Designing a nanobody against Thorsellia thiosulfate sulfurtransferase

The binder covers a mostly helical surface of Thorsellia thiosulfate sulfurtransferase, bordered by loops and a strand and mixing hydrophobic, polar and acidic side chains. Every structure and outcome here comes from computation, and no affinity has been measured.

Target, possibly a single domain: MTQEFKAIGIEEARKLIEEGAVLLDIRDIQTYQMIRHANALHLTNDSVSHYLTTLEFESPILIVCYHGHSSQNVAQFFAESGFSAVFSVNGGMTAWAQLFPDDCIEGSL

Starting nanobody: EVQLVESGGGVVQPGGSLRLSCVASRITTGIFFMAWYRQTPGNQRDWLATILLNGSTDYADSVKGRFTVSRDNAKNTVYLQMNSLRPEDTALYYCRDELEGYWGQGTLVTVSS

In silico complex, binder last:
Amino acid sequence: MTQEFKAIGIEEARKLIEEGAVLLDIRDIQTYQMIRHANALHLTNDSVSHYLTTLEFESPILIVCYHGHSSQNVAQFFAESGFSAVFSVNGGMTAWAQLFPDDCIEGSL
Amino acid sequence: EVQLVESGGGVVQPGGSLRLSCVASRITTGIFFMAWYRQTPGNQRDWLATILLNGSTDYADSVKGRFTVSRDNAKNTVYLQMNSLRPEDTALYYCRDELEGYWGQGTLVTVSS
């Protein structure tokens, strides 16, 4: 049975993270390393199988991209894979880093 | 490092069809999240269609019902079947690995009467 994802705002996403939700960032490696949510895990071609097999299907999963569009496609993929609580974050990391810069960390290039 | 090469472009009459291919090389696990874009003269690149590793697809409204994306994982190839082509579909067509951010070099499609 296929589940649907929900699109949510950044403040609701922040609350879910405080409650233990997993945050997956789907942006390319350069952008992810430049600035990212401190709790984010990076979804890449190399890591997708790992997360699909190791994350519990009941775990709340948040998907974040640049602006909130691509994350909806990936969220639907996770929901169709059996995950029961999947969310796409409206506004993406562009909005998150502007609104809540203290949630974010910077990597070096 | 993934390498992407598009092919299959050409000149076609309005109402005609073309199938584009995007071959990925230097990859062992397949490309999870692939998309097609096009760029018309004087404009930015527009998203057209997406396909994920499990075959799930999504389409821009402008091409829904006319274009179909598919994949052959054994060949590391993604296809764009374009039907009912119109002059406004004339563009340089690109595939992109959405997770890694890599673009192909593009293949030109010209639709002219």

Numbering runs sequentially along each chain, rather than by an antibody scheme. All substitutions are in the binder, and each variant is compared with the working design, the best so far.

1. The starting design has no reliable placement on the target, so its residues have no assignable contacts. Would D97→S + L99→E, in CDR3, hurt its predicted grip? Result: Yes, modelled binding weakens. The variant also lacks a dependable pose, so contacts offer no explanation.

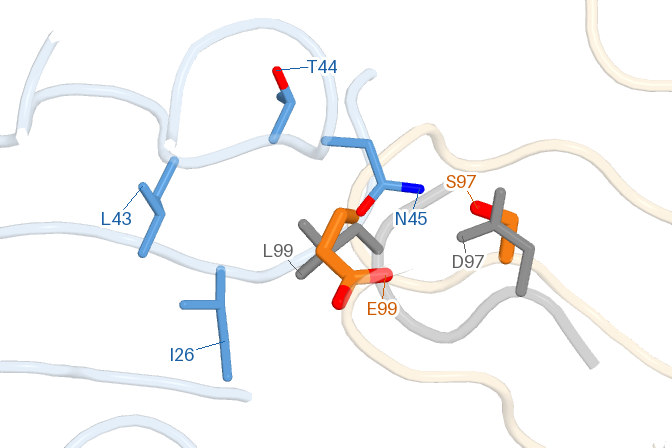
D97→S + L99→E beside target I26, L43, T44 and N45, with old side chains gray, new ones orange and target residues blue. In every panel, a dashed line is a polar contact in that particular model; some don't hold up in repeat predictions, and the text doesn't count them.

2. Is predicted binding gained or reduced with N54→Y + L99→D, which put an aromatic ring in CDR2 and an acid in CDR3? Result: Reduced. The placement remains uncertain, and neither substitution can be singled out.

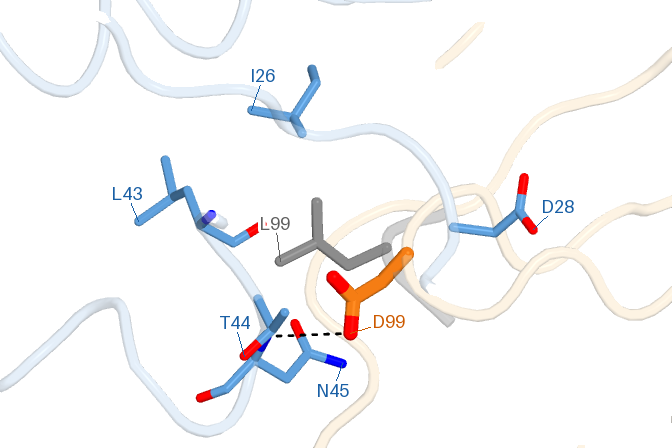
L99→D beside target I26, D28, T44 and N45.

3. Where does F33→W + E100→K, a larger ring in CDR1 and a charge reversal in CDR3, stand against the working design? Result: Behind it in predicted binding. No trustworthy pose emerges to show why.

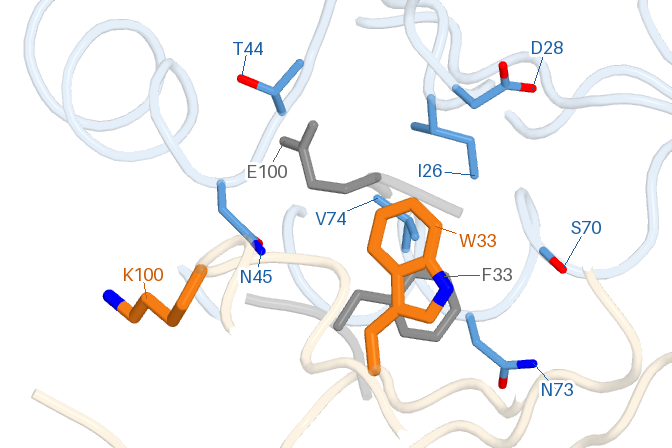
F33→W + E100→K with target I26, D28, N45 and V74.

4. Is L99→F + E100→I, which makes CDR3 more hydrophobic, bad news for binding? Result: Yes, computed binding suffers. The extra hydrophobic surface does not settle the binder into a defined position.

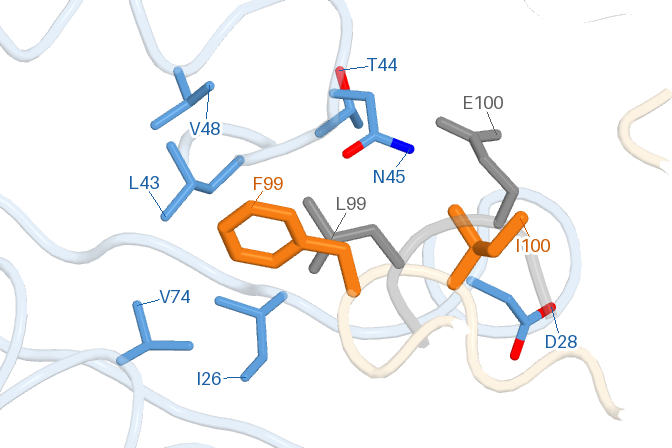
L99→F + E100→I with target I26, D28, L43 and T44.

5. What does G30→N + F32→L + E100→D, spanning CDR1 and CDR3, do to binding? Result: It impairs predicted binding. The pose is still unresolved, and the starting sequence remains the working design.

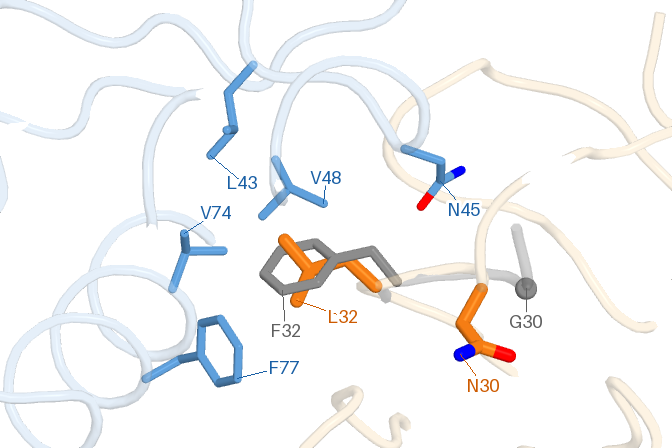
G30→N + F32→L with target N45, V48, V74 and F77.

6. What is the expected outcome of F33→M, which trades a rigid CDR1 ring for a flexible hydrophobic chain? Result: Probably much improved binding, and this becomes the working design. A credible pose appears, although M33 only grazes target I26, N45 and V74. Methionine may let the neighboring loops seat where a ring does not, which would also fit the setback with tryptophan in variant 3.

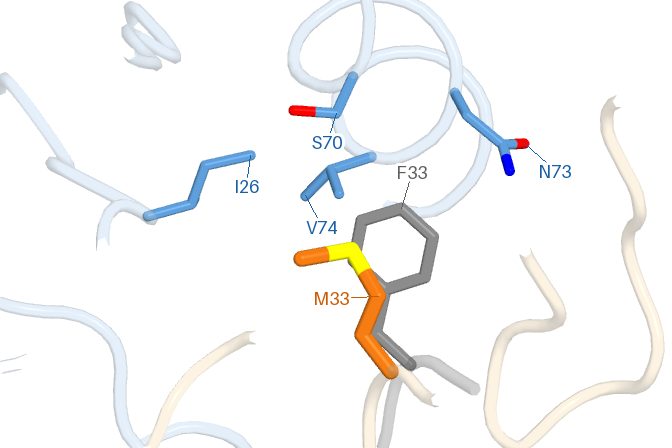
F33→M with target I26, S70, N73 and V74.

7. Binder T29 rests on target N45 and D46. Binder F32 contacts target L43, V48, V74 and F77, with a backbone hydrogen bond to N45, and L52 in CDR2 lies against target N73, V74 and F77. Would T29→S + F32→L + L52→M hurt the grip? Result: No, predicted binding improves, and all three are carried forward. S29 hydrogen-bonds to target D46 and the N45 backbone, L32 keeps its predecessor's partners except L43, and M52 keeps all of them. Binder M33 now settles against target S70 and N73, and binder N54 bonds to target E80. Binder W47, R96 and L99 lose their respective contacts with target H69, D28 (a salt bridge) and I26. The interface seems to shift to a better fit, with no single substitution earning the credit.

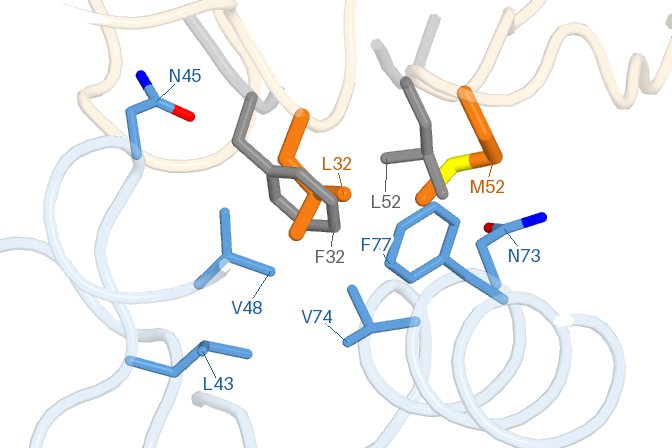
F32→L + L52→M with target V48, N73, V74 and F77.

8. Binder N54 lies against target F77, and both it and binder S56 hydrogen-bond to target E80. Is binding gained or reduced with N54→D + S56→T? Result: Sharply reduced, in the prediction. T56 keeps its bond, but D54 replaces a hydrogen-bond donor with a negative charge beside E80. Repulsion is the likely cause.

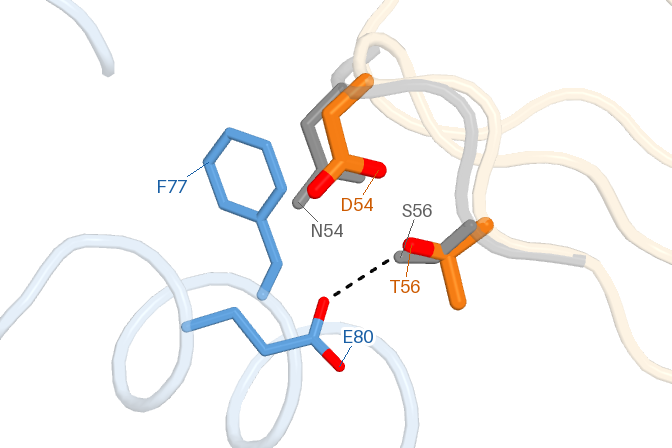
N54→D + S56→T with target F77 and E80.

9. Binder N54 bonds to target E80, and binder D97 to target N45. Where does N54→S + D97→Q stand? Result: Far behind the working design in modelled binding. S54 still touches F77 but misses E80, and Q97 only brushes N45. Binder S29 loses its hydrogen bonds, and L32 loses target V74. New bonds to N45 from binder G30 and E100, and packing of L99 on target I26, apparently cannot compensate.

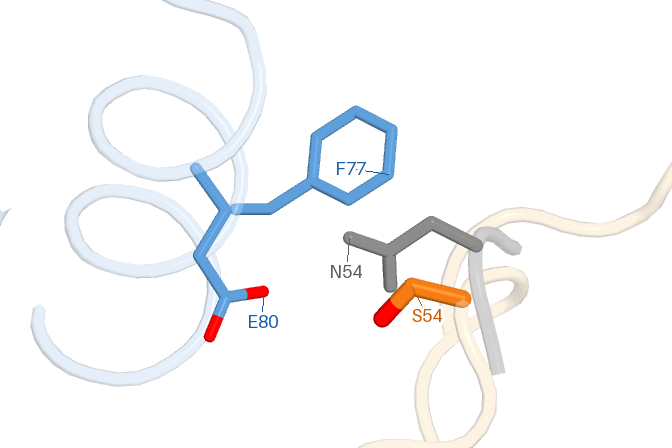
N54→S with target F77 and E80.

10. Binder L32 nestles against target V48, V74 and F77, its backbone bonded to N45. Is L32→R bad news for binding? Result: Yes, predicted binding suffers badly, and no reliable pose remains. This hydrophobic patch probably cannot accommodate a long, charged side chain that must shed water to enter.

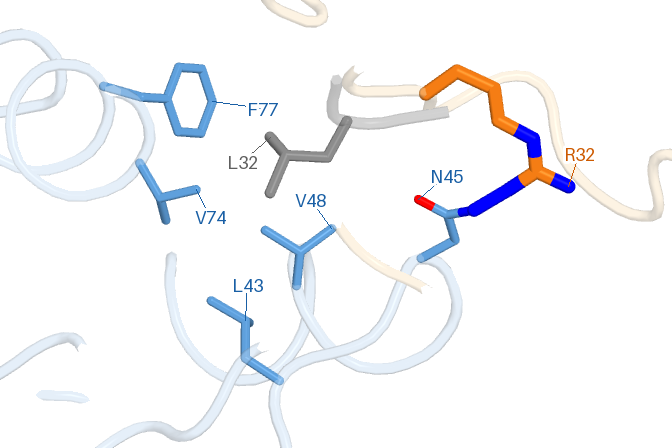
L32→R with target L43, V48, V74 and F77.

11. Binder S29 bonds to target D46 and the N45 backbone, S56 bonds to target E80, and D58 skims target N73. What does S29→R + S56→N + D58→S do? Result: It impairs computed binding. N56 and S58 preserve the earlier contacts. R29 lies along D46 and bonds to its backbone, without forming a salt bridge. Losing serine's bonds may be the cost, though the substitutions are not tested separately.

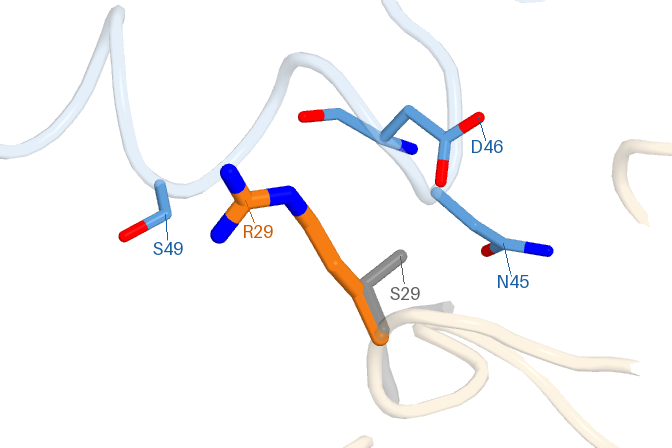
S29→R with target N45, D46 and S49.

12. Binder G30 grazes target N45, while L32 occupies the hydrophobic patch. What is the expected outcome of G30→A + L32→M? Result: Probably diminished binding. A30 still only grazes N45, and M32 keeps leucine's partners and adds target L43. Binder L99 reaches target I26, while S29 trades its bond to the N45 backbone for packing. These mixed changes do not clearly explain the decline.

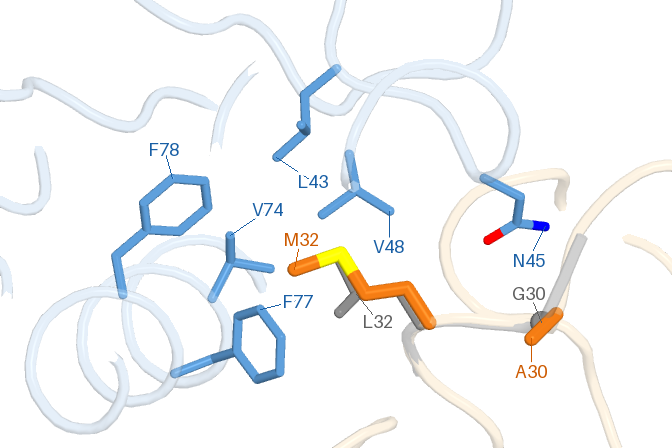
G30→A + L32→M with target L43, N45, V48 and F77.

13. Binder N54 touches target F77 and bonds to E80. Would N54→H hurt the grip? Result: Yes, it weakens predicted binding. H54 keeps the F77 contact but loses the hydrogen bond. Because this substitution comes alone, it is the clearest sign that asparagine's amide has the reach and geometry to suit E80.

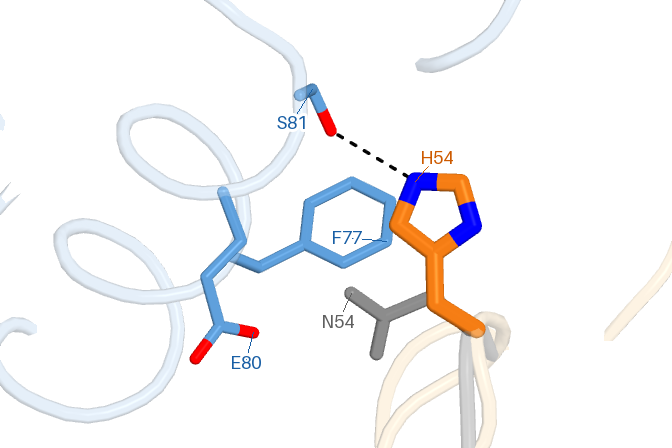
N54→H with target F77, E80 and S81.

14. Binder G30 has only a glancing contact with target N45, and G101 in CDR3 has no consistent partner. Is predicted binding gained or reduced with G30→P + G101→A? Result: Gained, and both join the working design. A101 rests against target D28, while P30 still just brushes N45. Binder S29 packs against N45 and D46 but gives up its bond to the N45 backbone. The added contact may help, as may stiffer loops after replacing glycines, but the contributions cannot be separated.

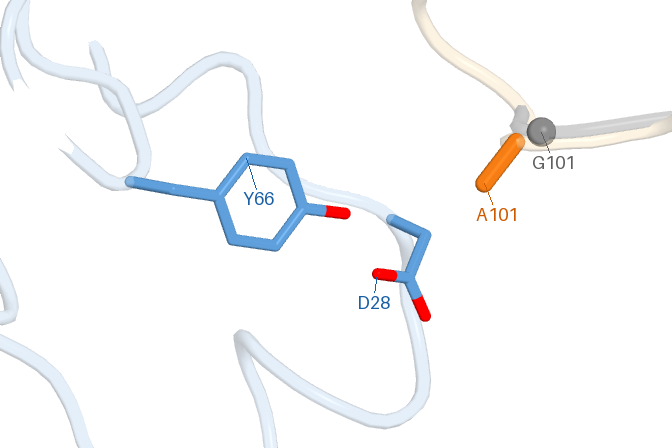
G101→A with target D28 and Y66.

15. Binder M52 spans target N73, V74 and F77, and N54 bonds to target E80. Where does M52→L + N54→E stand? Result: Far behind the working design in predicted binding. L52 touches only F77, binder L32 loses target V74, and E54 brings a negative charge close to E80. Repulsion, as inferred for aspartate, and thinner packing probably both contribute.

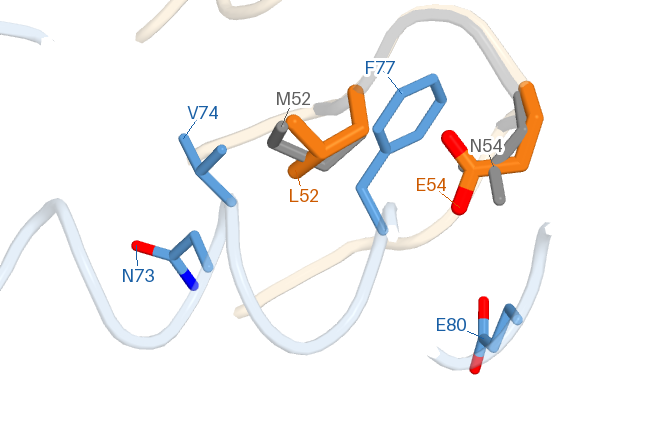
M52→L + N54→E with target N73, V74, F77 and E80.

16. Binder S29 lies against target N45 and D46 and bonds to D46, while S56 bonds to target E80. Is S29→T + S56→N bad news for binding? Result: No, predicted binding is about the same, and the working design stays. T29 keeps the D46 bond and adds one to the N45 backbone, while N56 still bonds to E80. Binder T28 loses its bond to D46, and L32 loses target V74, so gains and losses may cancel.

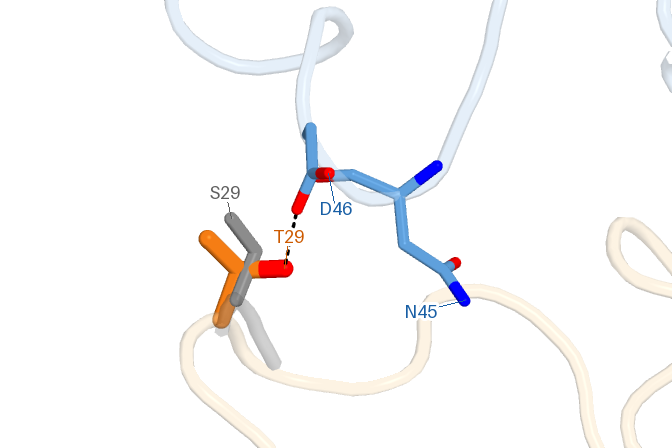
S29→T with target N45 and D46.

The best design overall is variant 14, carrying T29→S + G30→P + F32→L + F33→M + L52→M + G101→A. Its modelled interface is well defined, and its predicted binding is far better than the starting design's.

Final nanobody: EVQLVESGGGVVQPGGSLRLSCVASRITSPILMMAWYRQTPGNQRDWLATIMLNGSTDYADSVKGRFTVSRDNAKNTVYLQMNSLRPEDTALYYCRDELEAYWGQGTLVTVSS

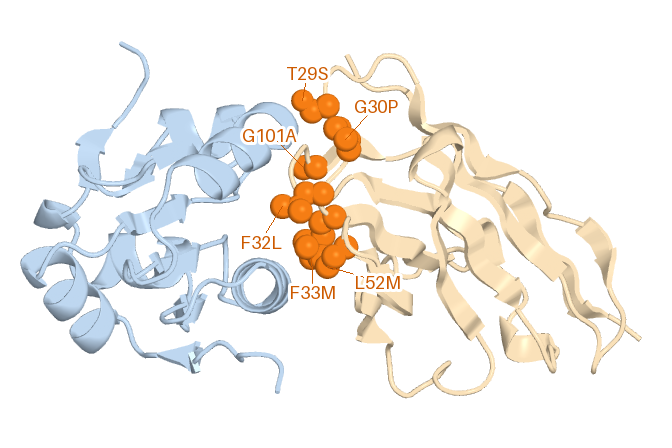
The final complex, with the target pale blue, the binder pale orange and side chains that differ from the start as orange spheres.

For this target, the predictions favor a hydrophobic center with hydrogen bonds around it. Binder L32 and M52 together cover target V48, N73, V74 and F77. Flexible M33, the one substitution shown to help on its own, lies against target S70 and N73.

At the rim, the models favor small hydroxyl side chains at binder 28 and 29 for target D46, asparagine at 54 for target E80, and a small donor such as serine or asparagine at 56 for the same acid. Binder D97 and the L32 backbone bond to target N45, and binder D58 bonds to target N73. Binder L99 and A101 add packing on target T44 and D28, with proline accepted at binder 30.

The predictions argue against an aromatic ring at binder 33, arginine at 32, and anything at 54 that gives up the bond to target E80, especially another acid.